# Side-chain swaps in a minibinder against an Anaerolineae aminotransferase-domain protein

The target was an aminotransferase class I/classII domain-containing protein from Anaerolineae, possibly a single domain of it. Its site was a largely helical surface, with leucines and other nonpolar residues set among charged ones. All structures were computed, and every verdict on binding came from a prediction rather than a measurement.

Target sequence: MMKNDIRFVNESHTPSVTREEQRDAIFRAARRHFPHLVTWGSPRGNAALWVILPLEIDAGELLRLSKQEGVTFTPGPVAGDERNTAILHFSHLEPGEIEEGIRRLGGLIVEYMDLVSRINGTSSSHFIGP

Starting 74-residue binder: PIPQEREDMGVVAVTAAAERVERGGTAEEYKPVLVEMLRMIQTASPLNKKILDDLFRKYFHLHRKQGRAEAAAQ

In silico complex, binder last:
């Protein structure tokens, strides 16, 4: 009935699943579902995946779109005018939830990047005004 | 016509296009409409930017839903 939301948001409690199992799941899912132009990794070795999107992709807008498909994450820190990073906290999630959440997010990223890439490829000739 | 009236007519036009696609368009047919919304958002007045943002989020969701339905039908 109710759709299971997958929240990659920092939680104070940890489940019984090992960090190694969770990390293996998110790396495998990201490798499978994230497009090549997206950089990701866990530089601190904690239960957080850092995601770097192409510069033109606003992580805040991506979050609003992602919530409509039941996935929440933390937009990364803003560096100057760059708003293209995200932080996926996963210490509280089961591997299956991680895999499904990344699948949803990856598909959404692919589609959104495709649309954004088309903005500069078309003139306004389709809307010749009166 | 003043620039604001031209922008307002643009919003009316893209809304109508979105409604037409919703009534039977393919997932691929959503894309030109969504791209136009994104393009308009770059230069829109604050009020129209809010309207276009809301439209984009709604129709992007419907576009994704339509794409999943097409995949399931194959």

The binder met the site with its second and third helices. Each mutant was built on the incumbent, the best design so far, and compared with it. Swaps always refer to binder positions.

## R39A

R39A gave a predicted loss. Binder Arg39, in helix 2, had grazed target Arg118, Ile119 and Ser124, whereas alanine only brushed Ile119. Elsewhere, binder Glu28 lost its salt bridge to target Arg118, and binder Arg64 no longer rested against target Gly107. The long side chain may have helped seat the binder.

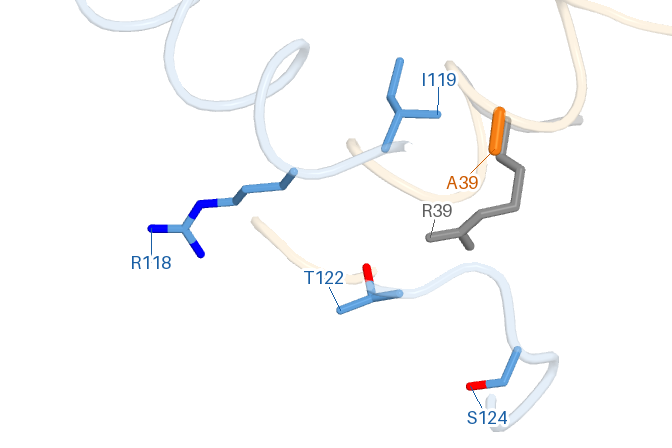
R39A near target Arg118, Ile119 and Ser124, with the old side chain gray, the new one orange and target residues blue. In every panel, a dashed line is a polar contact in that particular model; the discussion ignores those that don't recur across predictions.

## E28L, F56Y and H63F

The E28L, F56Y and H63F mutant scored far below the incumbent and could not be placed reliably. Binder Glu28 had paired with target Arg118, and binder His63 had hydrogen-bonded to target Glu111, bonds that neither replacement could make. Binder Phe56 had lain against target Leu65, Tyr112 and Leu115. No one swap could yet be blamed.

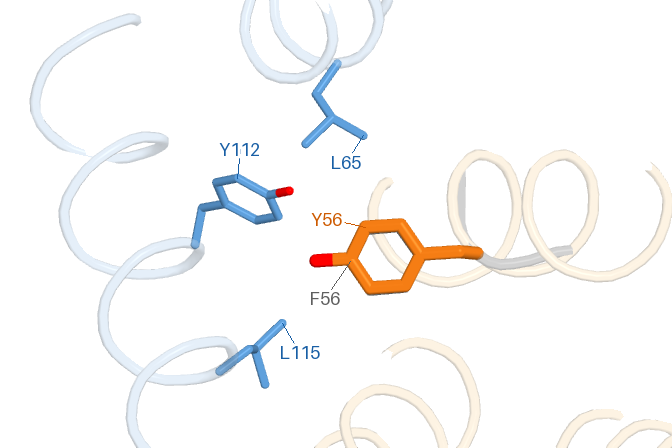
F56Y, laid onto the earlier pose, with target Leu65, Tyr112 and Leu115.

## V35I, E36R and R57Y

Together, V35I, E36R and R57Y brought a large predicted loss. Binder Ile35 added target Ile119 to valine's contacts, and position 36 had no steady partner before or after. In helix 3, Tyr57 lay against target Arg64 and Gln68 but gave up arginine's salt bridge to target Glu61 and its contact with Leu65. The swaps' individual effects were unresolved.

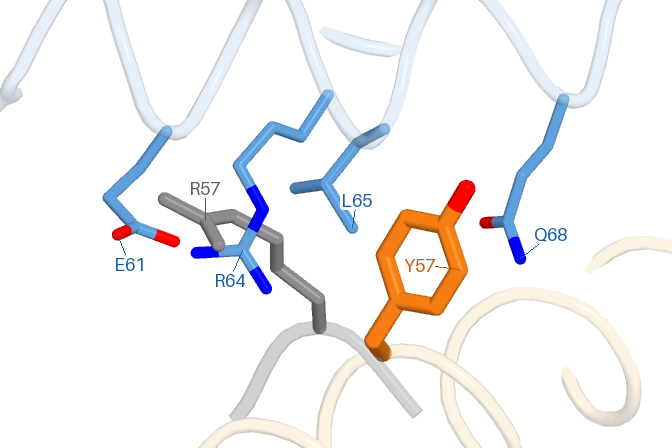
R57Y with target Glu61, Arg64, Leu65 and Gln68.

## F56Y

F56Y alone was predicted to be severely damaging, and the binding mode became uncertain. Tyrosine adds only a hydroxyl, which probably suited the snug, nonpolar patch of target Leu65, Tyr112 and Leu115 poorly. This swap could by itself have accounted for the loss in the earlier triple mutant containing it.

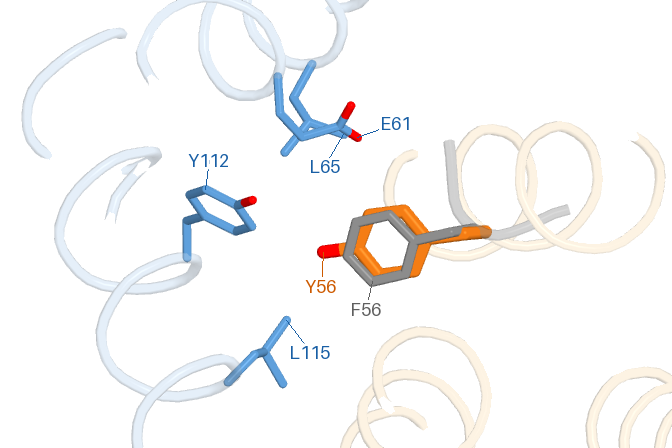
F56Y with target Glu61, Leu65, Tyr112 and Leu115.

## R57W and F60M

R57W with F60M was predicted to be tolerated, scoring about level with the incumbent, which stayed. Binder Trp57 gave up the salt bridge to target Glu61 but lay against Arg64 and Gln68 and hydrogen-bonded to the Arg64 backbone. Binder Met60 retained phenylalanine's contacts with target Leu65, Glu111, Tyr112 and Leu115 but missed Leu108.

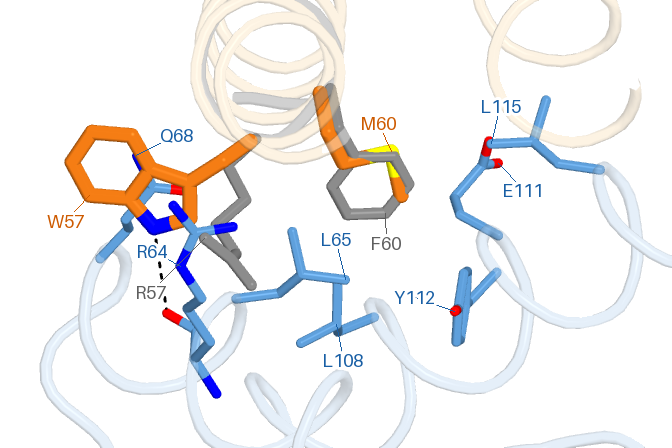
F60M and R57W with target Arg64, Leu65, Gln68, Leu108, Glu111, Tyr112 and Leu115.

## R64K

R64K scored far below the incumbent, with no dependable placement. Binder Arg64 had formed a salt bridge with target Glu69, hydrogen-bonded to the Gly107 backbone and lain along Gly107, Leu108 and Glu111. Lysine kept the charge, so the site probably needed arginine's reach and its flat group of several hydrogen-bond donors.

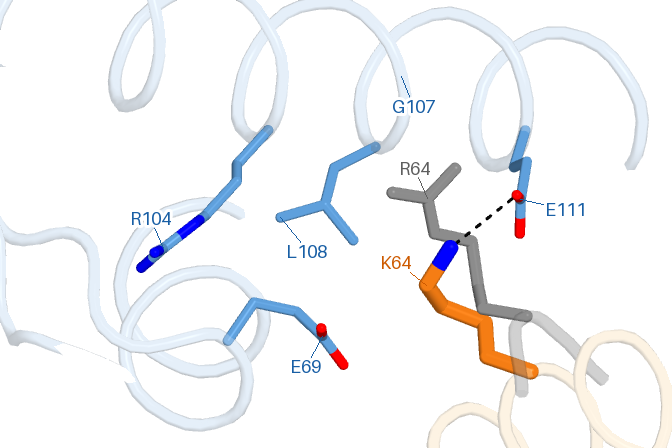
R64K with target Glu69, Gly107, Leu108 and Glu111.

## R57W

On its own, R57W produced a predicted gain and became the incumbent. Tryptophan rested on target Arg64 and Gln68, and binder Asp53 gained a backbone hydrogen bond to target Arg64. A broad ring in place of a positive charge beside that arginine may have outweighed the lost salt bridges to target Glu61 and Arg118. The result also implied that F60M had offset this gain earlier.

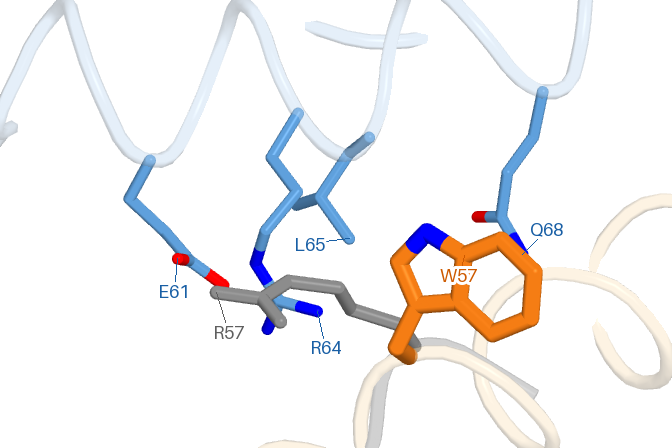
R57W with target Glu61, Arg64, Leu65 and Gln68.

## D53K, W57R and H63M

D53K, W57R and H63M were jointly predicted to be advantageous and were carried forward. Binder Lys53 traded the backbone hydrogen bond to target Arg64 for a salt bridge with Glu61, and the restored binder Arg57 paired with that glutamate too. Binder Met63 lay against target Glu111, where histidine had hydrogen-bonded. Two positive charges plausibly suited Glu61, although no swap was isolated.

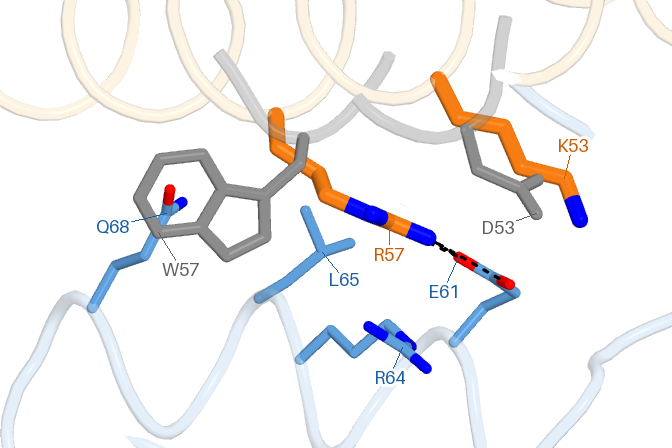
W57R and D53K with target Glu61, Arg64, Leu65 and Gln68.

## R39S and R64E

A large predicted loss followed R39S and R64E, and the model could not settle on a complex. Serine shortened a side chain that now touched target Ile119, while glutamate put a negative charge where binder Arg64 had paired with target Glu69. Repulsion was plausible, but both positions had already proved sensitive.

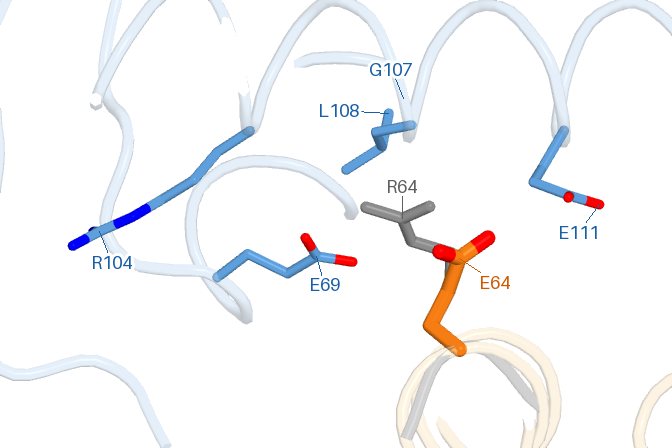
R64E, laid onto the earlier pose, with target Glu69, Gly107, Leu108 and Glu111.

## K58Y and F60A

K58Y with F60A scored far below the incumbent and left the binder's position in doubt. Binder Lys58 had only skimmed target Gln68, whereas binder Phe60 had spanned target Leu65, Leu108, Glu111, Tyr112 and Leu115. Removing that central ring seemed the likelier cause.

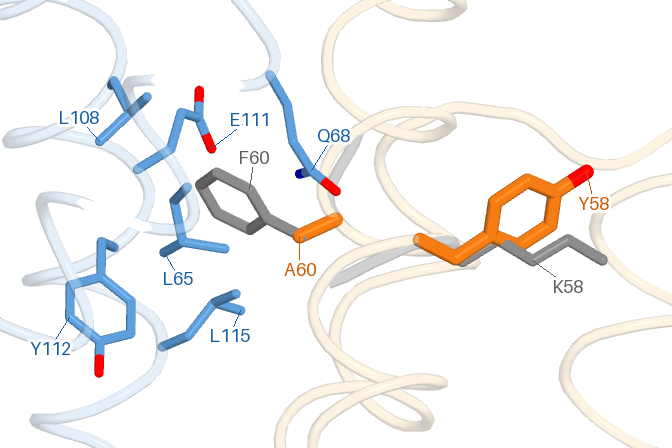
F60A and K58Y, laid onto the earlier pose, with target Leu65, Gln68, Leu108, Tyr112 and Leu115.

## R39M, Q42V and F60V

The combination of R39M, Q42V and F60V was predicted to be highly damaging, and no trustworthy complex emerged. Binder Arg39 had rested on target Ile119, which binder Gln42 just grazed. Valine at 60, though nonpolar, was probably too short to fill phenylalanine's place, but the other swaps may have contributed.

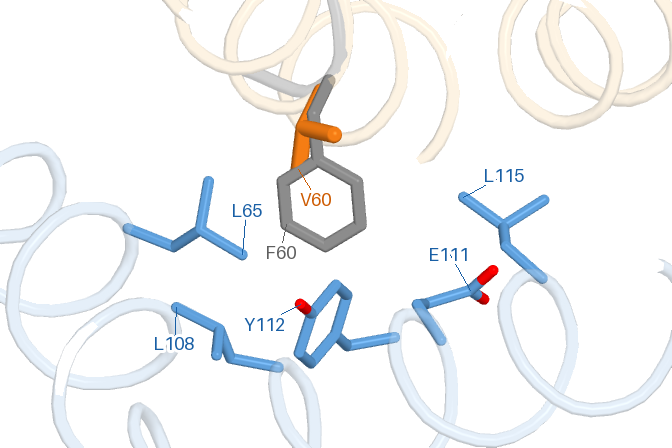
F60V, laid onto the earlier pose, with target Leu65, Leu108, Tyr112 and Leu115.

## F60R

F60R caused a large predicted loss, leaving no reliable binding mode. Arginine offered length but brought a charge to the patch formed by target Leu65, Leu108, Tyr112 and Leu115. Despite nearby target Glu111, this spot appeared to prefer a broad nonpolar ring.

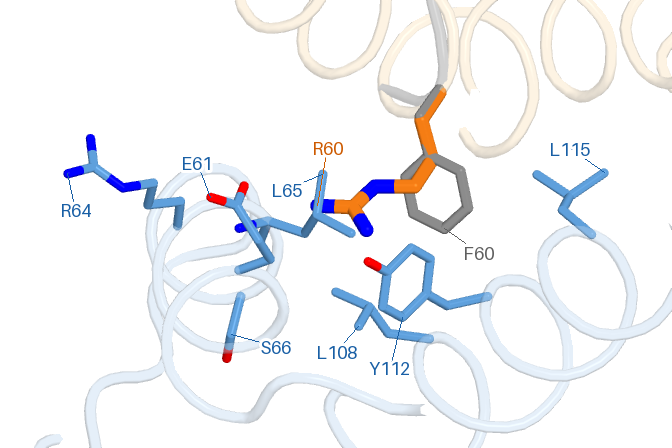
F60R, laid onto the earlier pose, with target Leu65, Leu108, Tyr112 and Leu115.

## E29D and D54Q

The E29D and D54Q mutant scored above the incumbent and replaced it. The first swap shortened an acidic side chain in helix 2, and the second removed a negative charge from helix 3. Neither position touched the target steadily before or after, so their contacts did not explain the gain.

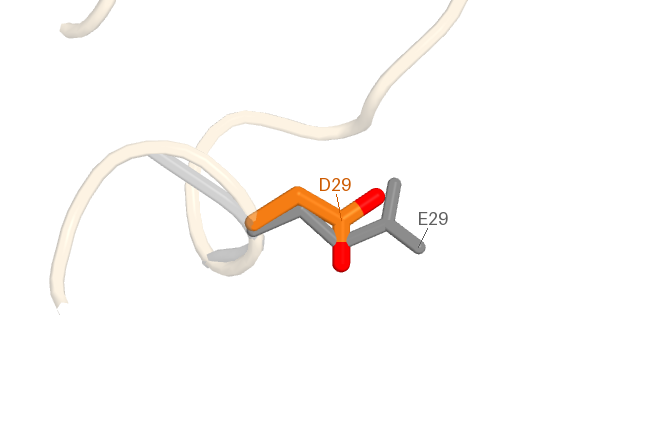
E29D, with the old binder laid onto the new pose and no target residue close enough to draw.

## K53M, F56L and R64W

K53M, F56L and R64W were predicted to be very damaging, and the binder could not be positioned with confidence. Methionine could not keep the salt bridge to target Glu61, nor tryptophan the one to Glu69. Leucine also offered less surface than phenylalanine to target Leu65, Tyr112 and Leu115. Any of these might have mattered.

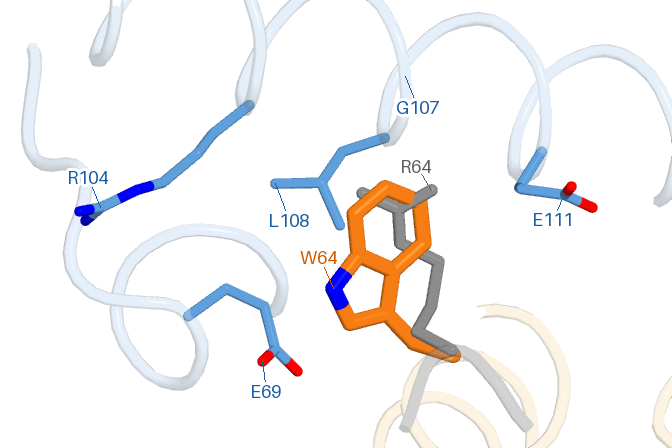
R64W with target Glu69, Gly107, Leu108 and Glu111.

## R39Q and F60M

R39Q with F60M fell far below the incumbent in the prediction. Binder Gln39 still touched target Ile119 but lacked the hydrogen bonds that arginine now made to the Arg118 and Ile119 backbone. Binder Met60 again missed target Leu108. Binder Leu38 also lost target Val116, and binder Arg64 no longer lay against target Gly107 and Glu111, suggesting a looser fit along both helices.

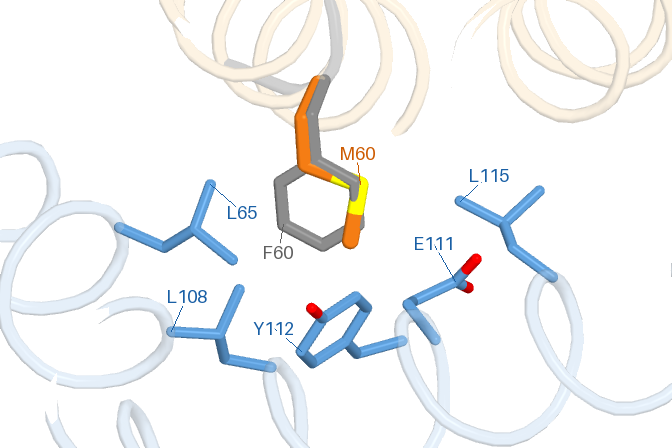
F60M with target Leu65, Leu108, Glu111, Tyr112 and Leu115.

## V35I, E36Q and H61R

V35I, E36Q and H61R yielded a predicted loss that their contacts did not explain. Binder position 35 still met target Leu115 and Arg118, position 61 still met target Gln68, and position 36 still had no steady partner. Both mutants carrying V35I scored below their incumbents, but it was never tested alone.

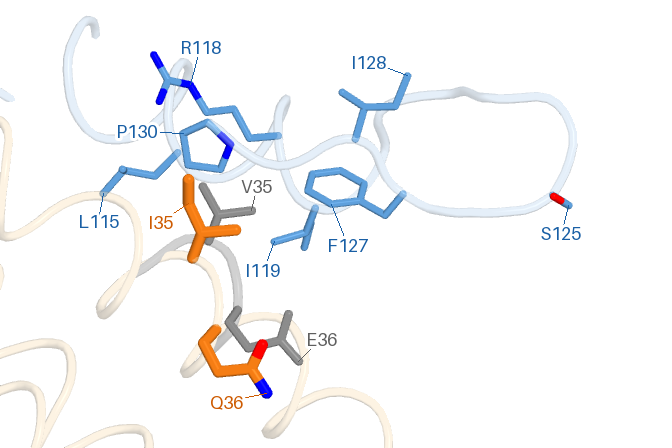
V35I and E36Q with target Leu115, Arg118, Ile119 and Phe127.

## L38I

L38I was predicted to be damaging. Isoleucine kept leucine's contacts with target Leu115 and Ile119 but exchanged Val116 for Phe127. Neighboring binder Arg39 lost both its contact with target Ile119 and its hydrogen bond to that residue's backbone. Branching closer to the main chain probably disturbed the fit of helix 2.

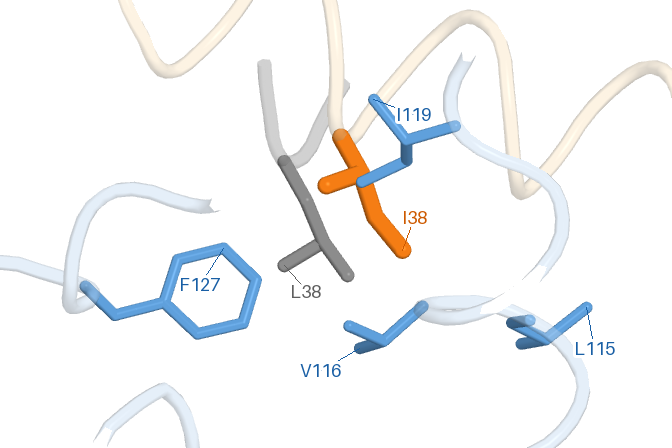
L38I with target Leu115, Val116, Ile119 and Phe127.

## The final design and the target's preferences

The best design carried E29D, D53K, D54Q and H63M. It scored far above the start, and its interface was predicted with confidence.

Final sequence: PIPQEREDMGVVAVTAAAERVERGGTAEDYKPVLVEMLRMIQTASPLNKKILKQLFRKYFHLMRKQGRAEAAAQ

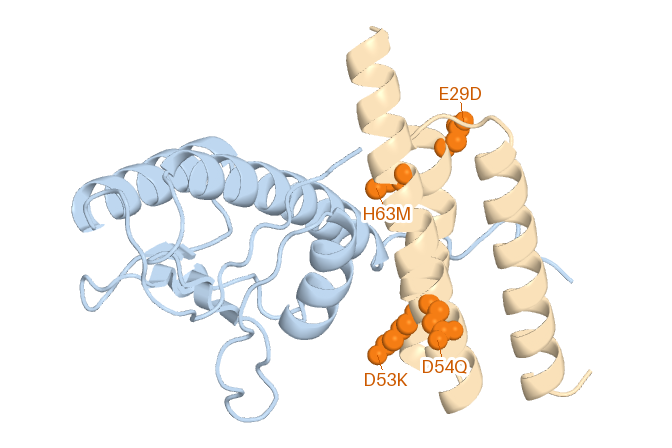
The final complex, with the target pale blue, the binder pale orange and side chains that differ from the start as orange spheres.

The predictions favored a nonpolar core, with binder Phe56 and Phe60 covering target Leu65, Tyr112 and Leu115, and Phe60 also reaching Leu108. Binder Leu34, Val35 and Leu38 extended this core across target Leu115, with Leu38 reaching Val116 and Ile119.

Around the core, they favored long, positive side chains: binder Arg64 for target Glu69 and the Gly107 backbone, Arg39 for the backbone of target Arg118 and Ile119, and Lys53 with Arg57 for target Glu61. Position 57 also accepted tryptophan, while the case for Lys53 and Met63 rested on a combined mutant.

They disfavored tyrosine at binder position 56, arginine at 60, alanine at 39 and, with other swaps present, smaller side chains at 60. Even lysine for arginine at 64 and isoleucine for leucine at 38 brought predicted losses, suggesting that shape mattered as well as charge or nonpolar character.